# Shaping a minibinder for uridine kinase

The target is uridine kinase from Actinomycetes, possibly a single domain of it: MTSSPNASGATGTAVWEELAQEVLSRNPRGRILVAIDGVDAAARMHFADALAAALRAVGRHATRLSAAPFTDDDAVRTILRMFRHNGPESELAAAPEDRMLIVDGWSLLRSSLRSAWHFTVFLDGGEPAHPDTHERHLRYMREDIPRESSDAVYEVSDSMHPQRLYFDSC

The starting design is a 67-residue helical minibinder: DDDIDELEKIVRKAFEQAAKKEDYTPEMAESLVDAIIELFGGPDAEKLKERLEKVLPEYLEALEALQ

Computed backbone of the complex, before any changes:
């Protein structure tokens, strides 16, 4: 017997618990890469940490990594490749088979990275750290259309209470 | 050996770039190192841990030099 759907809005961590179930239902096995894309650094880091915690609470191995210090696409792609492909003969320890990597960053759905992710979240709203980031973000949104391309979109002007947004493809 | 060298180079370069930013804190740098060790560490990953734990003090010295 499944529990009834809640009759009220999200409380505490419910929004991330629900998202974690959606991620797992679409990606039940394997080494899973999840993107948390947002212009507001504090909001995306909080969101990514909360999602990783929700995944851990249901027994998955989840690690959160910030892409913020990596200005080089090759560095990010190399880390993601190593996560997906390390085997027992590598100098590096193999990741557990059902491990999840949650990457928070800005512009993660740009063309050089777009195909890497198994599940994508776009965080709409919040504040960029610098004014020139705002102009770059508007260009990113226009050219790469991350809001429309993501598996899930949340509005995060209040980072403690993200609100799920739905976009109609019609 | 080559994978560990590559990860160390990636982290060092990331910290070199991040040292130019006022909003990338020592705590964030520690978190990055911890995440890389968690992702790729294991029974045979003590070399990785030893190498990356040395990178953080070098980053903190670079931050002081920028002041």
């Amino acid at each position: 017997m499944t529990s009834s759907p809640n009759a009220s809005g999200a409380t505490g961590t419910a929004v991330w618990e629900e998202l974690a179930q959606e991620v797992l239902s679409r990606n039940p096995r394997g080494r899973i890469l999840v993107a948390i894309d947002g212009v507001d650094a504090a909001a995306r880091m909080h969101f990514a940490d909360a999602l990783a915690a929700a995944l851990r609470a249901v027994g998955r191995h989840a690690t959160r990594l910030s892409a913020a210090p990596f200005t080089d696409d090759d560095a990010v792609r190399t880390i993601l490749r190593m996560f997906r492909h390390n085997g027992p003969e590598s100098e590096l320890a193999a990741a557990p088979e059902d491990r999840m990597l949650i990457v928070d960053g800005w512009s993660l759905l740009r063309s050089s990275l777009r195909s890497a992710w198994h599940f994508t979240v776009f965080l709409d709203g919040g504040e960029p750290a610098h004014p020139d980031t705002h102009e770059r973000h508007l260009r990113y949104m226009r050219e790469d259309i991350p809001r429309e391309s993501s598996d899930a979109v949340y509005e995060v002007s209040d980072s403690m209470h993200p609100q799920r947004l739905y976009f109609d493809s019609c | 050996d080559d994978d560990i060298d590559e990860l160390e180079k990636i982290v060092r370069k990331a910290f070199e770039q991040a040292a130019k930013k006022e909003d990338y804190t020592p705590e964030m740098a520690e978190s990055l190192v911890d995440a890389i060790i968690e992702l790729f560490g294991g029974p045979d990953a003590e070399k990785l841990k030893e190498r990356l734990e040395k990178v953080l003090p070098e980053y903190l010295e670079a931050l002081e030099a920028l002041q």

The site is a hydrophobic patch formed by target Leu65, Phe70, Ile79, Met82, Phe83, Leu92 and Leu101, bordered by Thr63, Arg99 and a loop carrying Glu91. The binder covers it mainly with helices 1 and 2. All structures and binding effects here are computed, and only experiments could confirm them. Each mutant is made from, and compared with, the best design so far, called the template.

## Helix 1 and the binder's loops

How does L7M/Q17F/Y24E, in helix 1 and the following loop, fare? It ranks far lower. Binder Leu7 lies against target Met82 and Leu92, whereas Met7 meets Ile79 instead. Binder Phe17 only grazes target Pro69 and Thr71, and Glu24 gives up the tyrosine's contact with Pro69. Lost nonpolar contact is a plausible cause, though no single edit can be blamed.

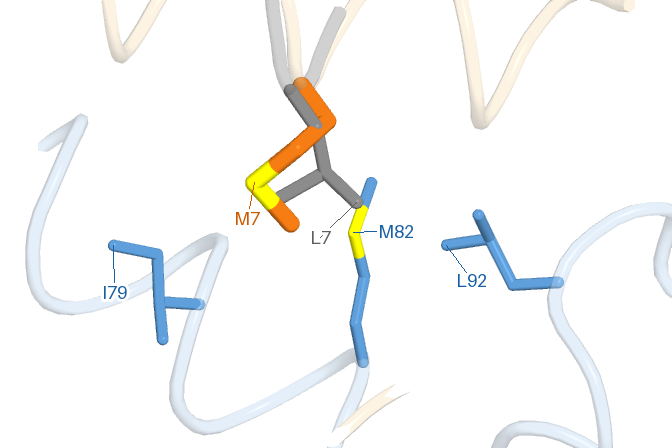
L7M near target Ile79, Met82 and Leu92, with the old side chain gray, the new one orange and target residues blue. Throughout, dashed lines are the polar contacts of just the one model drawn; the text counts only contacts that most of the models share.

What does D1S/E22P do? Predicted binding is improved, and this mutant becomes the template. Binder Asp1 holds a negative charge close to target Glu91, and serine removes that likely repulsion. Binder position 22 has no steady target contact either way, although proline might stiffen its loop. Either edit could contribute.

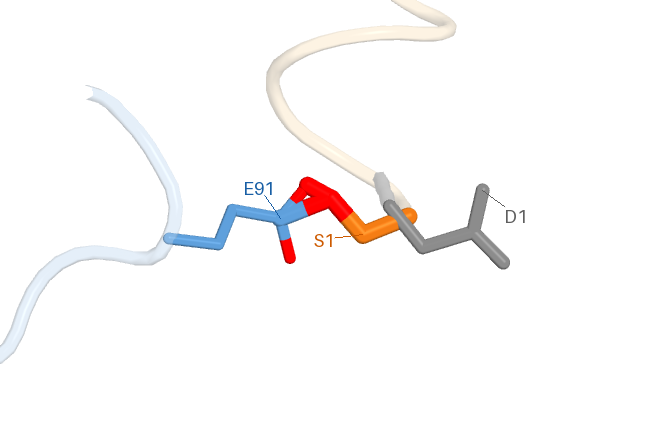
D1S beside target Glu91.

Where does F15L/G41P rank? It is about level, so the template stays. Binder position 15, in helix 1, remains off the interface. In the loop after helix 2, Pro41 brushes target Leu92, Ala95 and Arg99, while neighboring binder Phe40 loses its backbone hydrogen bond to target Ala93 and contact with Ile79 and Phe83. New contacts from helix 2 may compensate.

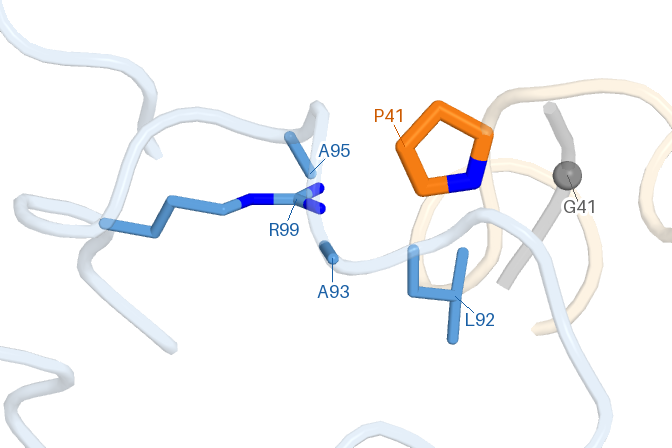
G41P with target Leu92, Ala93, Ala95 and Arg99.

## Where the helices meet the target's Glu91 loop

What follows from D3E/L39I/D44G, one edit in each helix? Computed binding goes up, and these edits are carried forward in the template. The longer binder Glu3 hydrogen bonds to target Asn86 and the Leu92 backbone, though it lies near Glu91. Binder Ile39 keeps the leucine's contacts with target Thr63, Phe83 and Leu101, adding Arg99 and a backbone hydrogen bond with Ala95.

Binder Gly44 removes an acid near target Glu91 and bonds to it backbone to backbone, as binder Gly41 now does with target Ala93. A closer fit to this loop may explain the gain, which belongs to the edits as a group.

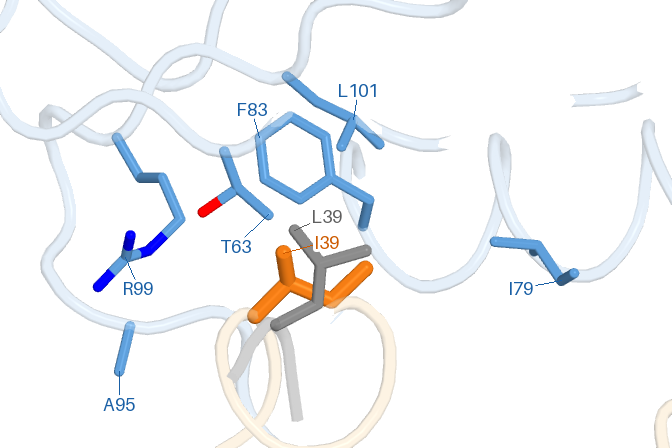
L39I among target Thr63, Ile79, Phe83, Ala95, Arg99 and Leu101.

How does E6K/I36L compare? Predicted binding is essentially unchanged, and the template is kept. In helix 1, binder Lys6 rests on target Thr78 as the glutamate does. In helix 2, Leu36 makes fuller contact with target Leu65 and reaches Ile79, but binder Glu3 and Gln17 lose packing, perhaps cancelling any benefit.

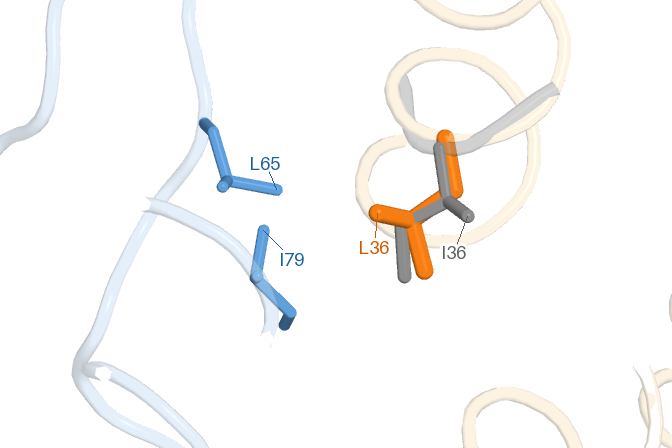
I36L next to target Leu65 and Ile79.

What happens with K21N/G41P/A45S? This mutant is predicted to bind more weakly. Binder Asn21 lacks the lysine's hydrogen bond to the target Ala68 backbone. Binder Pro41 touches target Ala94 and Ala95 but loses the glycine's backbone bond to Ala93, while Ser45 in helix 3 stays marginal. Proline has no backbone NH, and it may cost more here than in F15L/G41P because Gly41 now has a bond to lose.

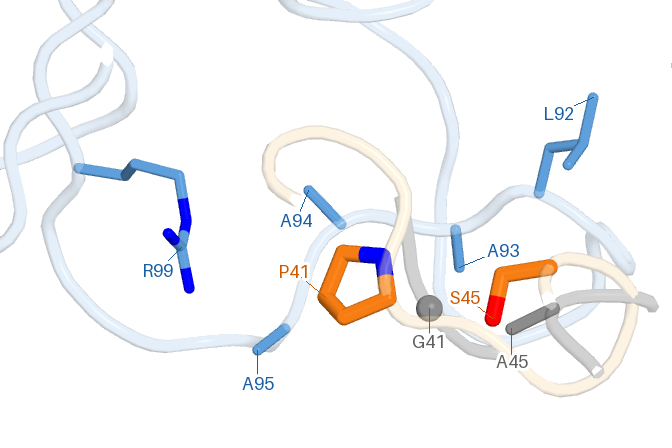
G41P/A45S with target Leu92, Ala93, Ala94, Ala95 and Arg99.

## The binding faces of helices 1 and 2

What is the effect of A35W/E38N/I39L, all in helix 2? Computed binding goes down sharply. Binder Ala35 sits against target Leu65, and tryptophan extends from there as far as Phe70 and Leu80. However, binder Asn38 loses the salt bridge to target Arg99, and Leu39 retains only Phe83 and Leu101. The bulky ring may displace the helix, so touching more of the target need not mean fitting it better.

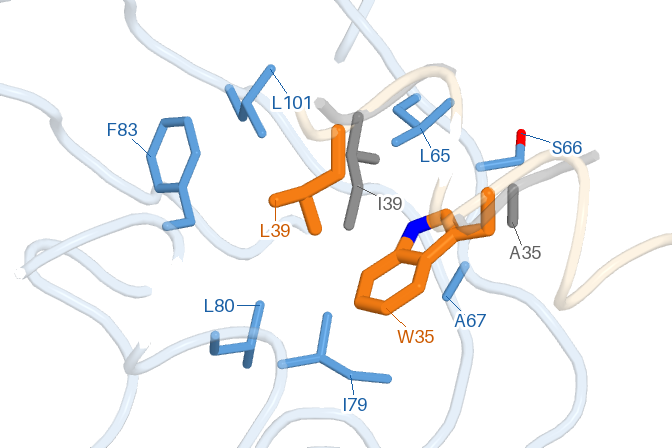
A35W/I39L, with the old binder laid onto the new pose, near target Leu65, Ile79, Leu80, Phe83 and Leu101.

How does L7Y/S31W/G42Y turn out? It ranks far lower. In the template, binder Leu7 contacts target Met82, Ser31 in helix 2 skims target Arg64, and loop residue Gly42 skims target Glu91 and Ala93. The mutant cannot be placed reliably on the target, so crowding by the aromatic rings is only a guess.

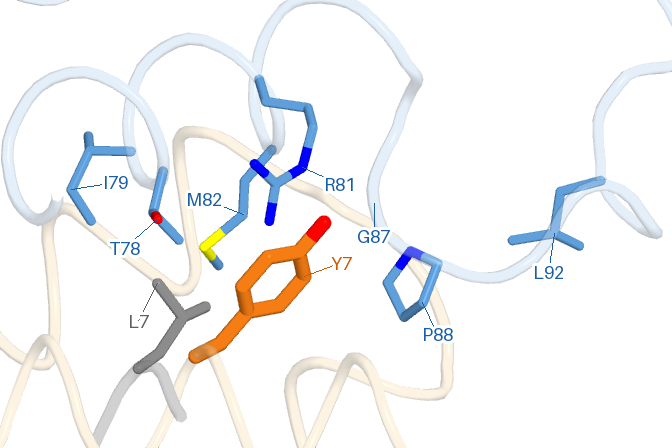
L7Y with target residues including Thr78, Ile79, Met82 and Leu92.

What about E6K/M28Q? Predicted binding stays about the same, and the edits are not kept. Binder Lys6 again contacts target Thr78, this time near the like charge of Arg81. In helix 2, Gln28 preserves the methionine's contact with target Met45. Both positions seem to accept another long, flexible side chain.

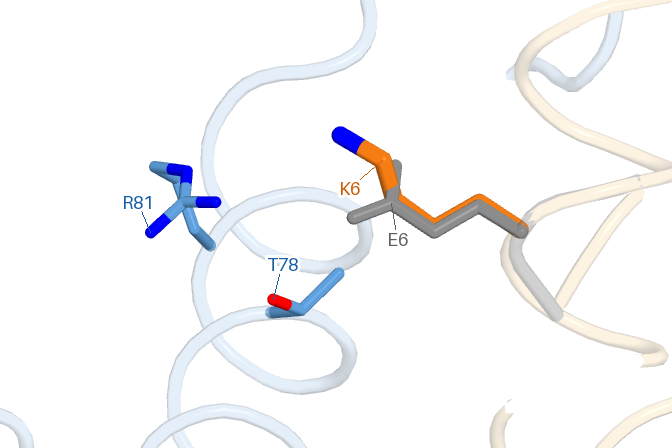
E6K beside target Thr78 and Arg81.

Where does A35V/I39S stand? It is a much poorer predicted binder. Binder Val35 still meets target Leu65. Binder Ser39 hydrogen bonds to target Thr63 but abandons the isoleucine's contacts with Phe83 and Leu101. A small hydroxyl probably cannot replace that nonpolar bulk, though the branched valine may also fit poorly.

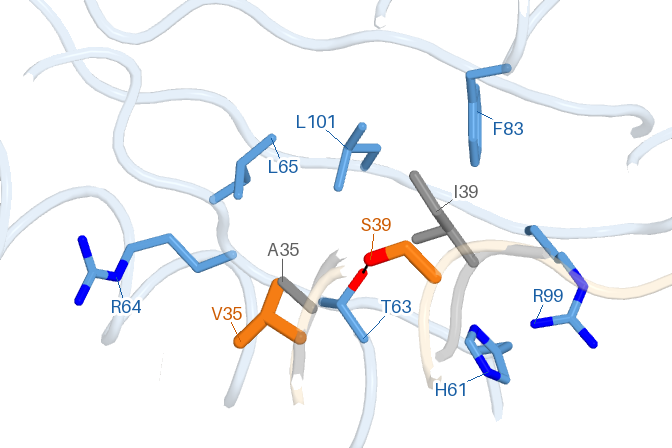
A35V/I39S near target Thr63, Leu65, Phe83, Arg99 and Leu101.

What comes of I10K/A35T/I39Y? Predicted binding is greatly reduced. In helix 1, binder Lys10 gains a salt bridge to target Asp74 but loses the isoleucine's contacts with Phe70 and Ala75. Binder Thr35 adds a hydrogen bond to the target Arg64 backbone. Binder Tyr39 keeps target Phe83 and Leu101, yet loses Thr63 and the backbone bond to Ala95. The new polar bonds apparently do not repay these losses.

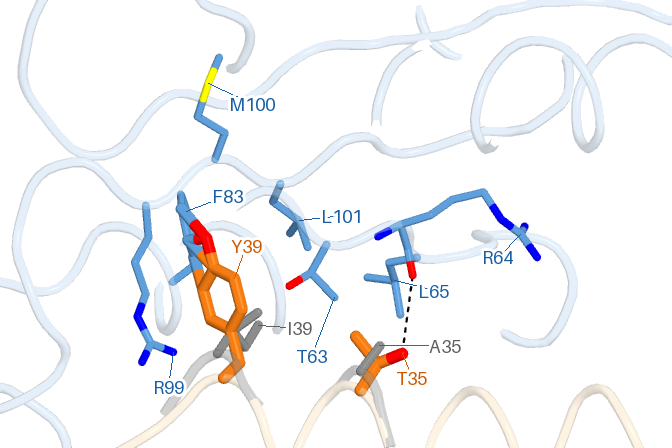
A35T/I39Y near target Thr63, Arg64, Leu65, Phe83, Arg99 and Leu101.

How does E6F/Q17A/L48S rank? It falls far below the template. There, binder Glu6 and Gln17 touch target Thr78 and Thr71 respectively, and binder Leu48 in helix 3 leans on target Leu92. Shortening positions 17 and 48 could remove that support, but the mutant has no dependable modelled placement, so its contacts cannot settle the cause.

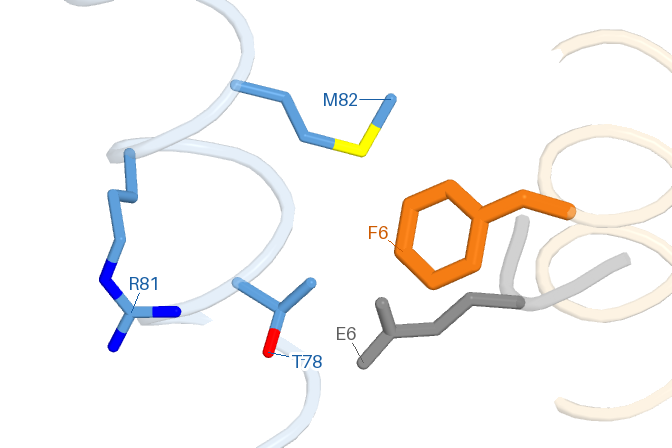
E6F with target Thr78, Arg81 and Met82.

## Around the target strand from Thr63 to Leu65

What does K13A/A35Y change? Computed binding goes down steeply. Binder position 13, in helix 1, makes only glancing contact as either residue. Binder Tyr35 stays on target Leu65, but binder Leu32 loses its own contact there and Met28 parts from target Met45. This suggests that a large side chain at 35 unseats helix 2.

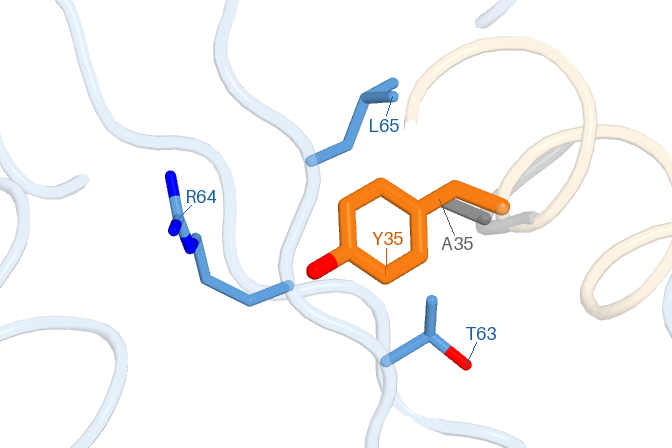
A35Y against target Thr63, Arg64 and Leu65.

And how does K13Y/E38Y fare? It is predicted to bind much more weakly. Binder Tyr13 only brushes target Thr71. Binder Tyr38 hydrogen bonds to target Arg99 and the His61 backbone, but the glutamate's salt bridge to Arg99 and hydrogen bond to Thr63 are gone. The lost charge pairing may matter, although binder Glu3 also loses its bonds to target Asn86 and Leu92.

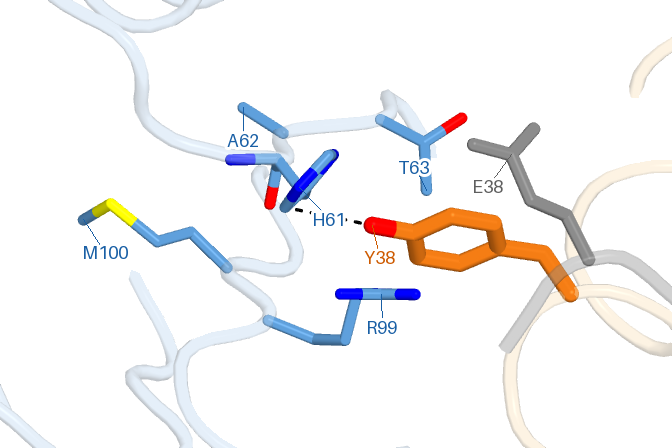
E38Y near target His61, Thr63 and Arg99.

What is the result of A35D/F40L? The mutant ranks far lower. Binder Asp35 brings a charge beside nonpolar target Leu65 and scarcely contacts it. Just after helix 2, binder Phe40 spans target Met82, Phe83 and Leu92, whereas the smaller leucine holds only Leu92. Both edits plausibly weaken the hydrophobic center of the interface.

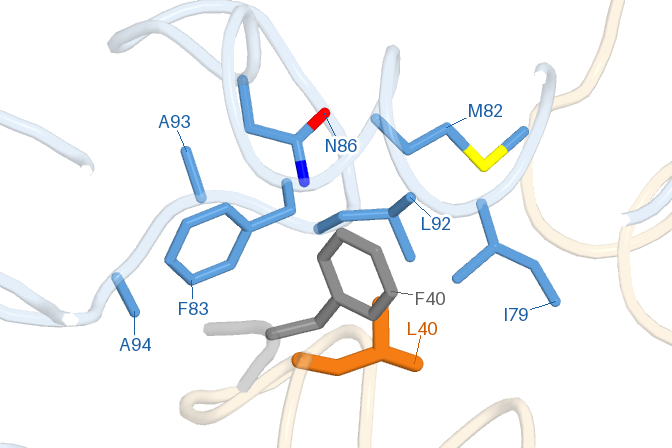
F40L with target residues including Ile79, Met82, Phe83 and Leu92.

How does S31A/L32V/E38D, along helix 2, compare? Predicted binding is reduced. Binder Ala31 loses a faint contact with target Arg64, and Val32 keeps target Phe70 but trades Leu65 for Pro69. Binder Asp38 still hydrogen bonds to target Thr63 but forms no salt bridge with Arg99. The chemistry at 32 and 38 is conserved, so shorter reach is a likely explanation.

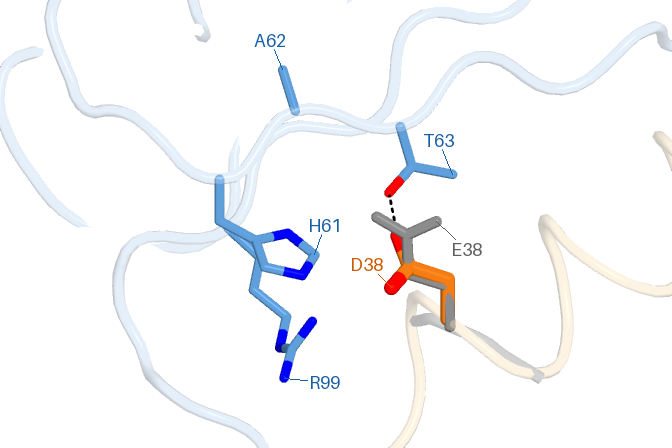
E38D beside target His61, Ala62, Thr63 and Arg99.

## The whole interface

The best design carries D1S/D3E/E22P/L39I/D44G and ranks far higher than the start: SDEIDELEKIVRKAFEQAAKKPDYTPEMAESLVDAIIEIFGGPGAEKLKERLEKVLPEYLEALEALQ

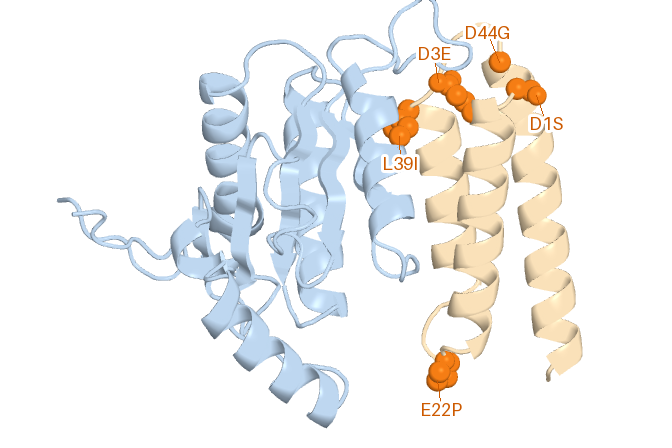
The final complex, with the target pale blue, the binder pale orange and side chains that differ from the start as orange spheres.

Because every mutant combines edits, the preferences of single positions are inferences. The predictions favor a hydrophobic binder face: Leu7 on target Met82, Ile10 on Phe70, Leu32 on Leu65 and Phe70, Ile39 on Phe83 and Leu101, and Leu48 on Leu92, with aromatic Phe40 across Met82, Phe83 and Leu92. They favor a small alanine at binder position 35, since every mutant with something larger there ranks far lower.

At the rim, they favor binder Glu38, which has the charge and length to pair with target Arg99. Along the target's Glu91 loop, they favor hydrogen bonds from binder Glu3, small neutral residues at 1 and 44, and backbone pairing through Ile39, Gly41 and Gly44. Binder positions 6 and 28 appear to allow some variation.

The changes to avoid, on these predictions, are bulk at binder position 35, polar residues at 10 or 39, a shorter or uncharged side chain at 38, and loss of the ring at 40.